How does a small protein grip a surface that mixes flat hydrophobic groups, small polar side chains and positive charges? That is the problem at this site on a ferroxidase from Nematocera, where a tryptophan and an arginine sit on strands beside a loop rich in serine and proline.

The target sequence is: MNPNDFIATSLIDSVTYETVCSDTLESLCDYFEEVIEETAALKHADVTYGDGVLTVKFGPPHGTYVINRQSPNRQIWLSSPTSGPKRYDFVPNKRTINEGYWLYRHDGMTLHQLLQQEISAIVGRKLDFFALPHSQPPKAD

The starting minibinder is: SKEEKIKRLKEIIKELKRLIKKLEEVEKSGDKKKRKEVYKEVRDFLEKYYGKYMKAENANIEDVIMENKFLLKQAEKKLKKLQ

The binder meets the site with a loop and its third helix. All structures and effects here are computed, from comparisons of predicted interfaces, and none is measured. Each mutant is built on and compared with the baseline, the best design so far. Mutations are always in the binder, and the residues they contact are the target's.

We begin with N60G, E62L and E67L. Asn60 rests on target His106, Glu62 grazes Arg87 and His106, and Glu67 hydrogen-bonds to Ser79 while lying against Pro85. With these mutations, predicted affinity falls sharply. No reliable bound structure emerges, but leucine cannot make Glu67's hydrogen bond, which may contribute.

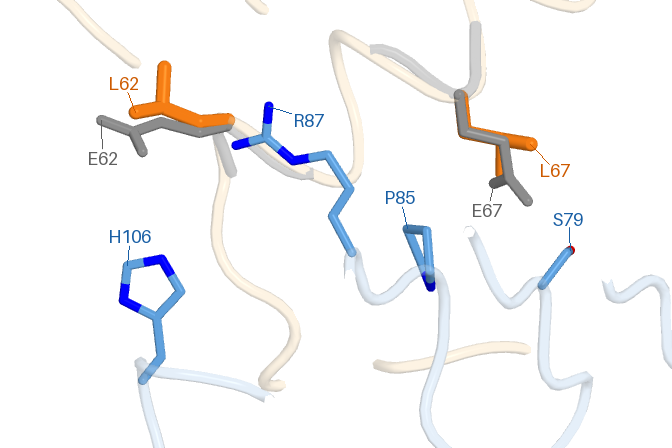
E67L and E62L, overlaid on the baseline pose near target Ser79, Pro85, Arg87 and His106, with old side chains gray, new ones orange and target residues blue. Only one of the repeated predictions is pictured each time, with dashes for its possible hydrogen bonds; the text counts only contacts that most of the models share.

Next come K52E, A59S and V64I. Lys52 brushes target Val66 and Ser79, Ala59 skims Ser83 through Pro85, and Val64 sits against Pro85. The computed effect on binding is strongly unfavorable. The binder's placement becomes uncertain, and the old contacts do not single out a cause.

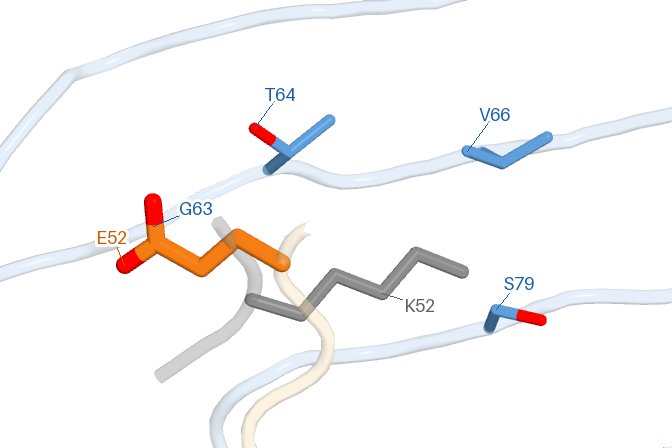
K52E beside target Thr64, Val66 and Ser79.

M54E, A59S and E62Q alter light contacts: Met54 and Ala59 with the target's serine-proline loop, and Glu62 with Arg87 and His106. Predicted binding suffers, with no dependable pose. A charge at position 54 may be poorly suited to the prolines nearby.

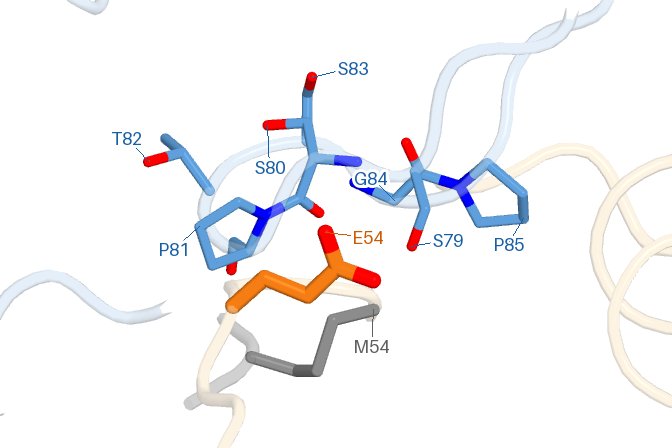
M54E, overlaid on the baseline pose along target Ser79 to Pro85.

M54K and A59H revisit those loop positions, while F70S replaces a ring lying on target Trp77. This mutant is predicted to bind worse and has no clear placement. Serine offers little surface to a tryptophan, a plausible cost.

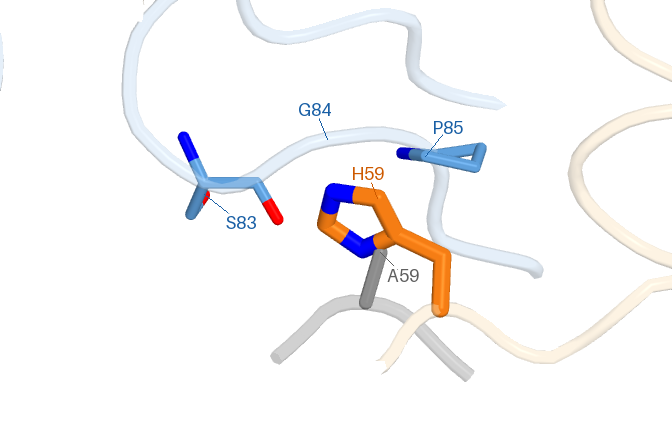
A59H near target Ser83, Gly84 and Pro85.

Now consider K52L, Y53T and F70Y. Lys52 grazes target Val66 and Ser79, Tyr53 brushes Pro61 through Gly63 and Pro81, and Phe70 leans on Trp77. Together they make the binder more potent in the prediction, and all three enter the baseline. Leu52 settles on target Thr64, Thr53 just reaches Pro81, and Tyr70 contacts target Gln70 as well as Trp77. Added packing at both ends of the site probably helps, though no one mutation can take the credit.

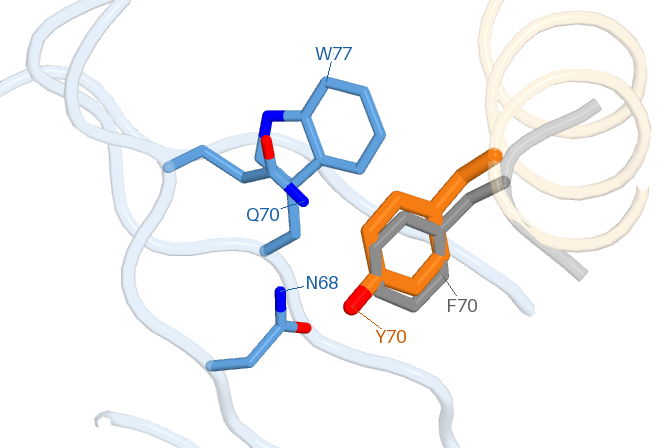
F70Y with target Asn68, Gln70 and Trp77.

K55V, V64Y and Y70E follow. The Lys55 backbone hydrogen-bonds to that of target Pro81, Val64 touches Pro85, and Tyr70 covers Gln70 and Trp77. Modelled affinity drops steeply, leaving no trustworthy pose. Glutamate removes the ring from Trp77, and tyrosine may be too bulky at position 64.

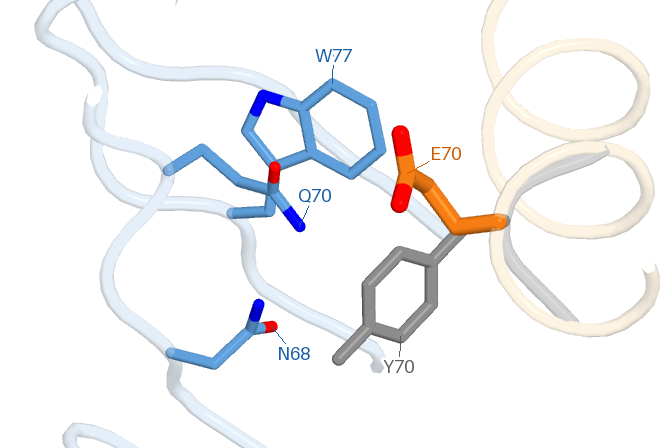
Y70E, overlaid on the baseline pose by target Asn68, Gln70 and Trp77.

The next mutant combines D44K, M54F and A56S. Asp44, on the second helix, has no consistent target contact, Met54 skims Pro81 and Pro85, and Ala56 rests on Ser83. The predicted effect is strongly favorable, and this becomes the baseline. Phe54 lies on target Gly84, whose lack of a side chain can let a ring approach closely. Ser56 retains the Ser83 contact, both it and Lys55 gain backbone hydrogen bonds to Thr82, and Asp63 adds contact with Lys86. Lys44 still has no steady partner. A better-seated binder loop is the likely explanation.

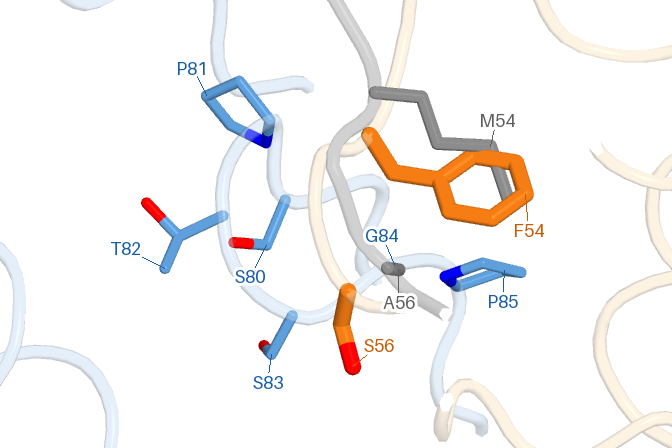
M54F and A56S along target Ser80 to Pro85.

G51L, F54V and Y70W change a glycine grazing target Thr64, the ring on Gly84, and the ring on Gln70 and Trp77. Computed binding suffers badly. Trp70 keeps both partners and Leu51 still only grazes Thr64, but Val54 leaves Gly84 and merely brushes Ser80 and Pro81. The loop trades its bonds to Thr82 for others to the Pro61 and Ser83 backbones, apparently a poor exchange.

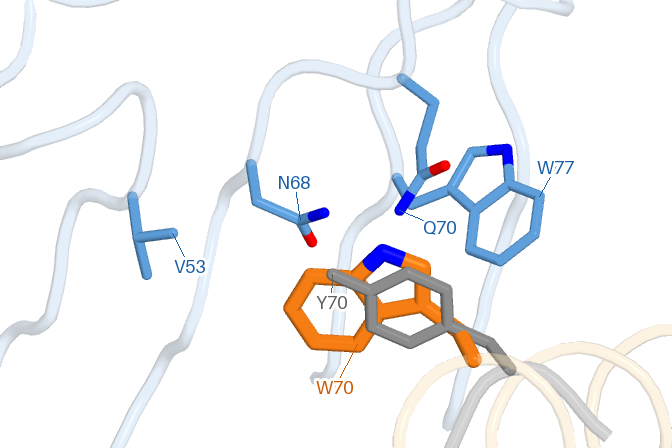
Y70W beside target Asn68, Gln70 and Trp77.

Then come L52A, T53N and D63E. Leu52 now covers target Thr64 and Val66, and Thr53 skims Ser80 and Pro81. Asp63 forms a salt bridge with Arg87, hydrogen-bonds to Tyr104 and nestles against Pro85 and Lys86. The mutant is expected to bind far worse, and its pose is unresolved. Alanine sheds hydrophobic surface, while glutamate's extra carbon could misplace the charge.

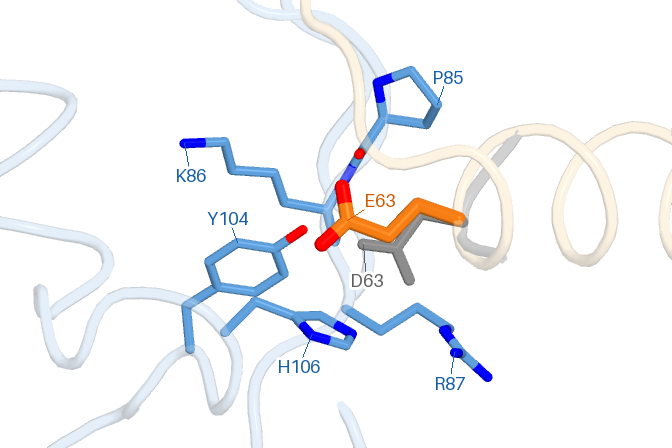
D63E, overlaid on the baseline pose among target Pro85, Lys86, Arg87 and Tyr104.

D63E returns with F54L and A56's restoration, S56A, changing the Arg87 partner, the ring on Gly84 and the serine against Thr82 and Ser83. Predicted potency is much lower, without a convincing pose. Ser56 bonds through its backbone, so any cost of alanine there might come through loop shape.

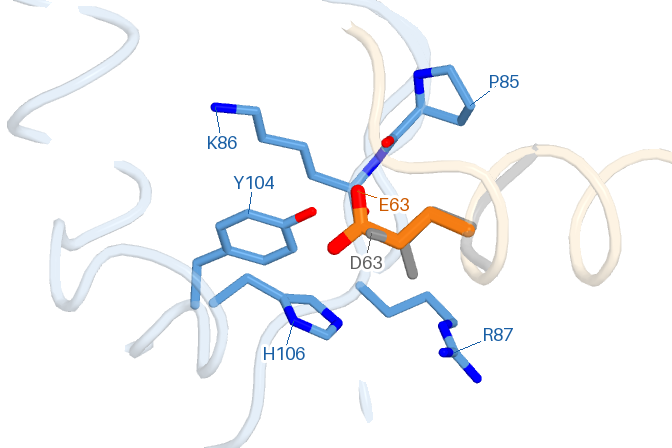
D63E, overlaid on the baseline pose near target Arg87, Tyr104 and His106.

F54W, K55L and N60G act on the loop's contacts with target Gly84, with Pro81 and Thr82, and with His106, respectively. Computed affinity falls a long way, and no stable placement is found. Tryptophan might be too large, or glycine might loosen the loop.

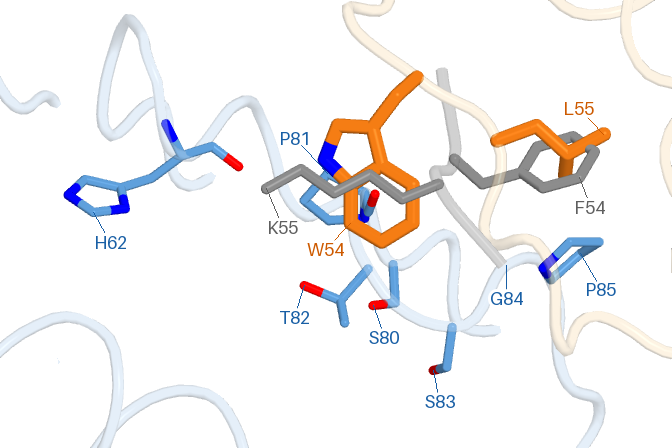
F54W and K55L, overlaid on the baseline pose by target His62 and Ser80 to Pro85.

F54M and K55N change the first two of those positions again, and M66E replaces a methionine lying on target Trp77 and Arg87. The modelled effect is very unfavorable. The binder shifts: Met54 is off Gly84, Asn55 keeps only the Pro81 bond, and Ser56 loses Thr82 and Ser83. Glu66 hardly reaches Trp77 or Arg87, suggesting that this spot rewards nonpolar packing more than an opposite charge.

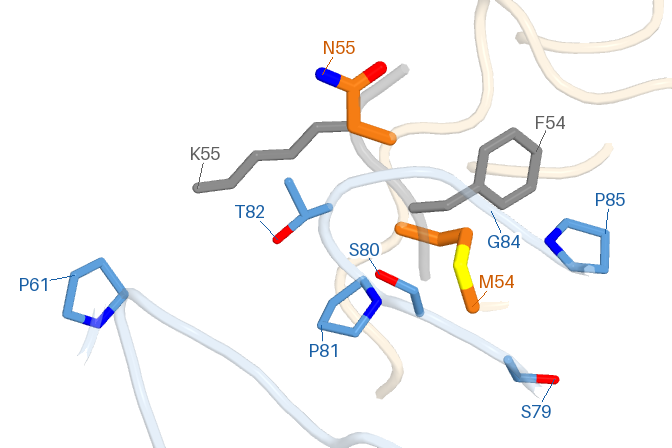
F54M and K55N near target Pro61, Pro81, Thr82 and Gly84.

K55R, D63E and E67D preserve every charge at residues bonded to target Pro81 and Thr82, to Arg87 and Tyr104, and to Ser79. Predicted binding deteriorates severely, with no credible pose. Side-chain reach and shape seem to matter beyond charge alone.

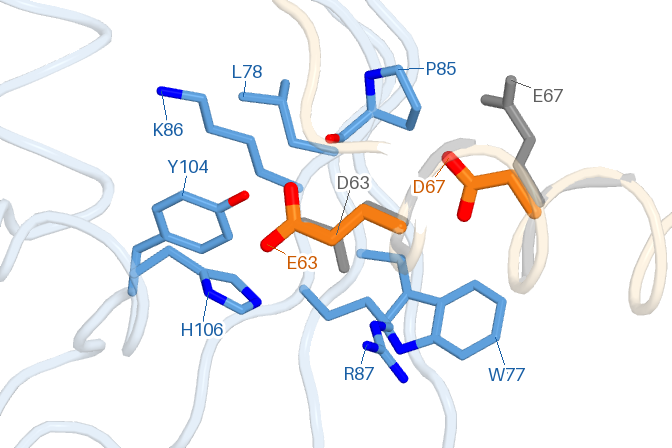
D63E and E67D, overlaid on the baseline pose near target Trp77, Pro85, Arg87 and Tyr104.

F54Y, D63E and E67K alter the ring on target Gly84, the acid at Arg87 and Tyr104, and the acid at Ser79 and Pro85. The interface is computed to be much weaker. Tyr54 packs on Pro81, Gly84 and Pro85, Glu63 keeps the salt bridge, and Lys67 still bonds to Ser79. However, Glu63 hydrogen-bonds to the Arg87 backbone instead of Tyr104, and positions 64 and 67 lose their packing on Pro85. The Lys55 bond to Thr82 also goes, as does a salt bridge from binder Glu62 to Arg105. Local gains appear to come at the expense of the wider fit.

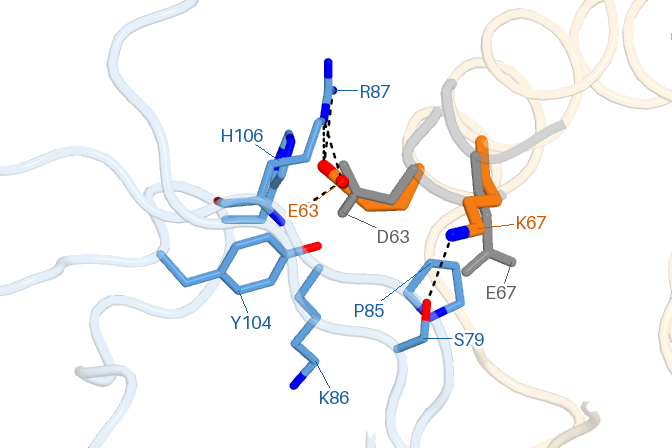
D63E and E67K among target Ser79, Pro85, Arg87 and Tyr104.

L52M, E62D and E67G replace the leucine on target Thr64 and Val66, the glutamate paired with Arg105, and the glutamate on Ser79 and Pro85. The binder is predicted to be far less potent. Asp62 pairs with Arg87 and Arg105 and bonds to His106, and Asn60 gains a bond to Tyr104. Yet Met52 only grazes Val66 and Ser79, and Gly67 has no lasting contact. The new polar bonds seemingly cannot cover those losses, and glycine may also weaken the helix.

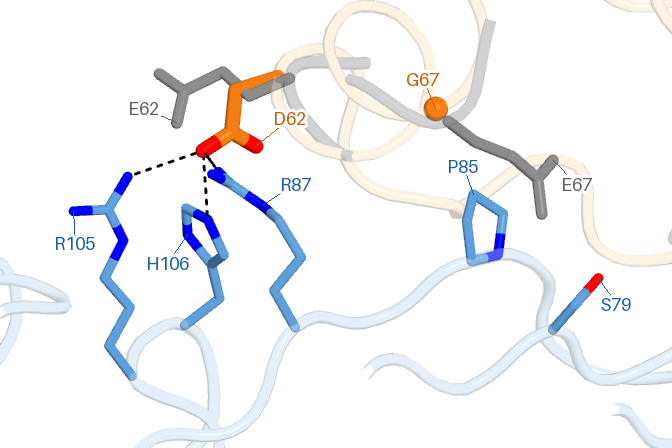
E62D and E67G with target Ser79, Pro85, Arg87, Arg105 and His106.

K55V, N60Q and E67S change the residues meeting target Pro81 and Thr82, His106, and Ser79 and Pro85. Expected affinity drops heavily, and the pose is uncertain. Serine can hydrogen-bond, but may be too short to stand in for Glu67.

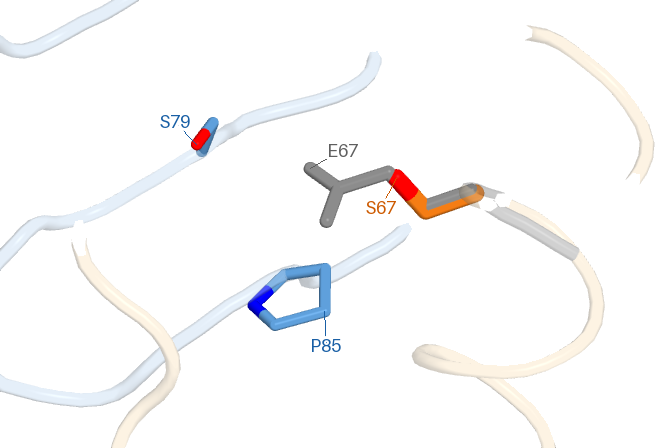
E67S, overlaid on the baseline pose by target Ser79 and Pro85.

L52R, F54L and E67D alter the contacts with target Thr64 and Val66, with Gly84, and with Ser79 and Pro85. The predicted effect is strongly adverse. Arg52 gives up its packing to bond with Ser79, Asp67 keeps only Pro85, and Leu54 just skims the target loop. Thr53 and Lys55 gain packing on Pro81, but Lys55 swaps its Thr82 bond for one to Pro61. Weaker hydrophobic anchoring is a reasonable explanation.

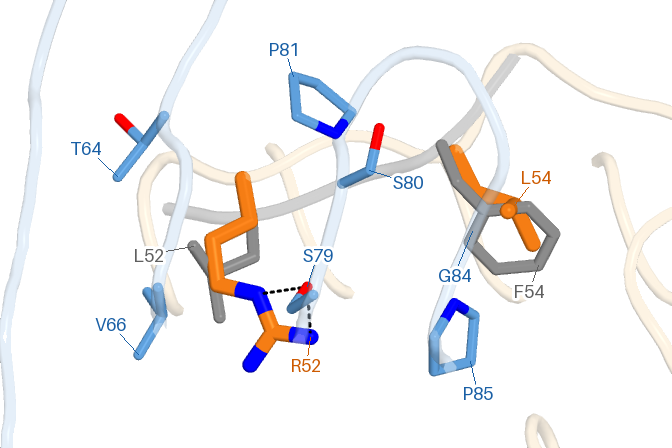
F54L and L52R near target Thr64, Val66, Ser79 and Gly84.

D63Q, M66D and Y70Q replace the acid paired with target Arg87 and both residues covering Trp77. Modelled binding suffers greatly, and no reliable complex forms. Losing a salt bridge together with nonpolar cover for the tryptophan is the probable cause.

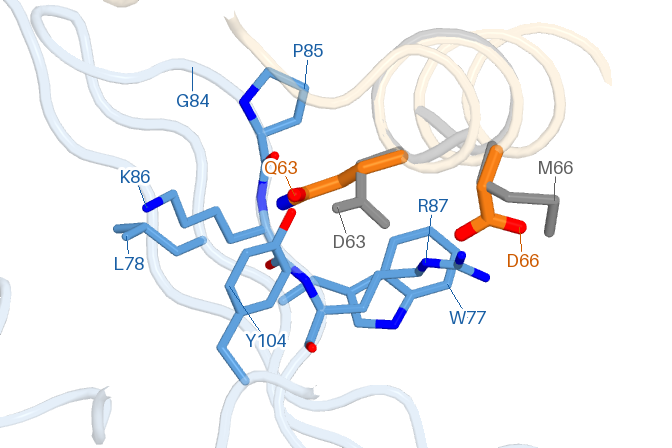
D63Q and M66D, overlaid on the baseline pose near target Trp77, Pro85, Arg87 and Tyr104.

The best design overall carries D44K, K52L, Y53T, M54F, A56S and F70Y. It is predicted to bind far better than the start, with a confidently modelled interface.

Its sequence is: SKEEKIKRLKEIIKELKRLIKKLEEVEKSGDKKKRKEVYKEVRKFLEKYYGLTFKSENANIEDVIMENKYLLKQAEKKLKKLQ

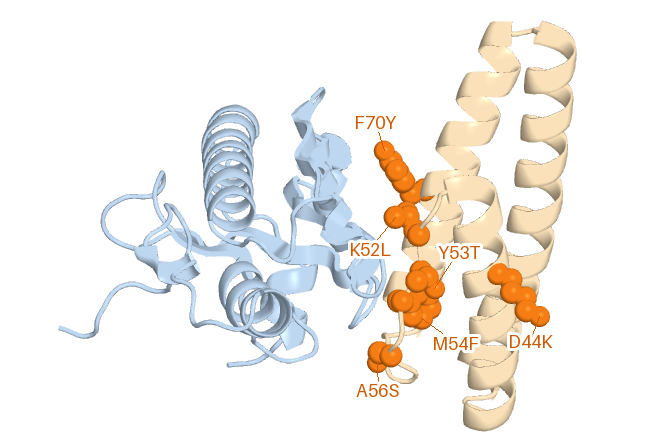
The final complex, with the target pale blue, the binder pale orange and side chains that differ from the start as orange spheres.

What does this target want? Because mutations came in groups, individual preferences remain inferences. In the binder's loop, the predictions favor leucine at 52 against target Thr64 and Val66, phenylalanine at 54 over Gly84, and Lys55 and Ser56 with their backbones bonded to the Pro81–Thr82 stretch. Asn60 supplies contact with His106.

On the helix, they favor acids of particular lengths: Asp63 for target Arg87 and Tyr104, Glu67 for Ser79 and Pro85, and, less certainly, Glu62 for Arg105. Compact Val64 suits Pro85, while Met66 and an aromatic Tyr70 cover Trp77. The predictions argue against small or charged replacements over that tryptophan, against exchanging aspartate and glutamate at 63 or 67, and against adding polar bonds at the cost of packing or the backbone pairing with Thr82.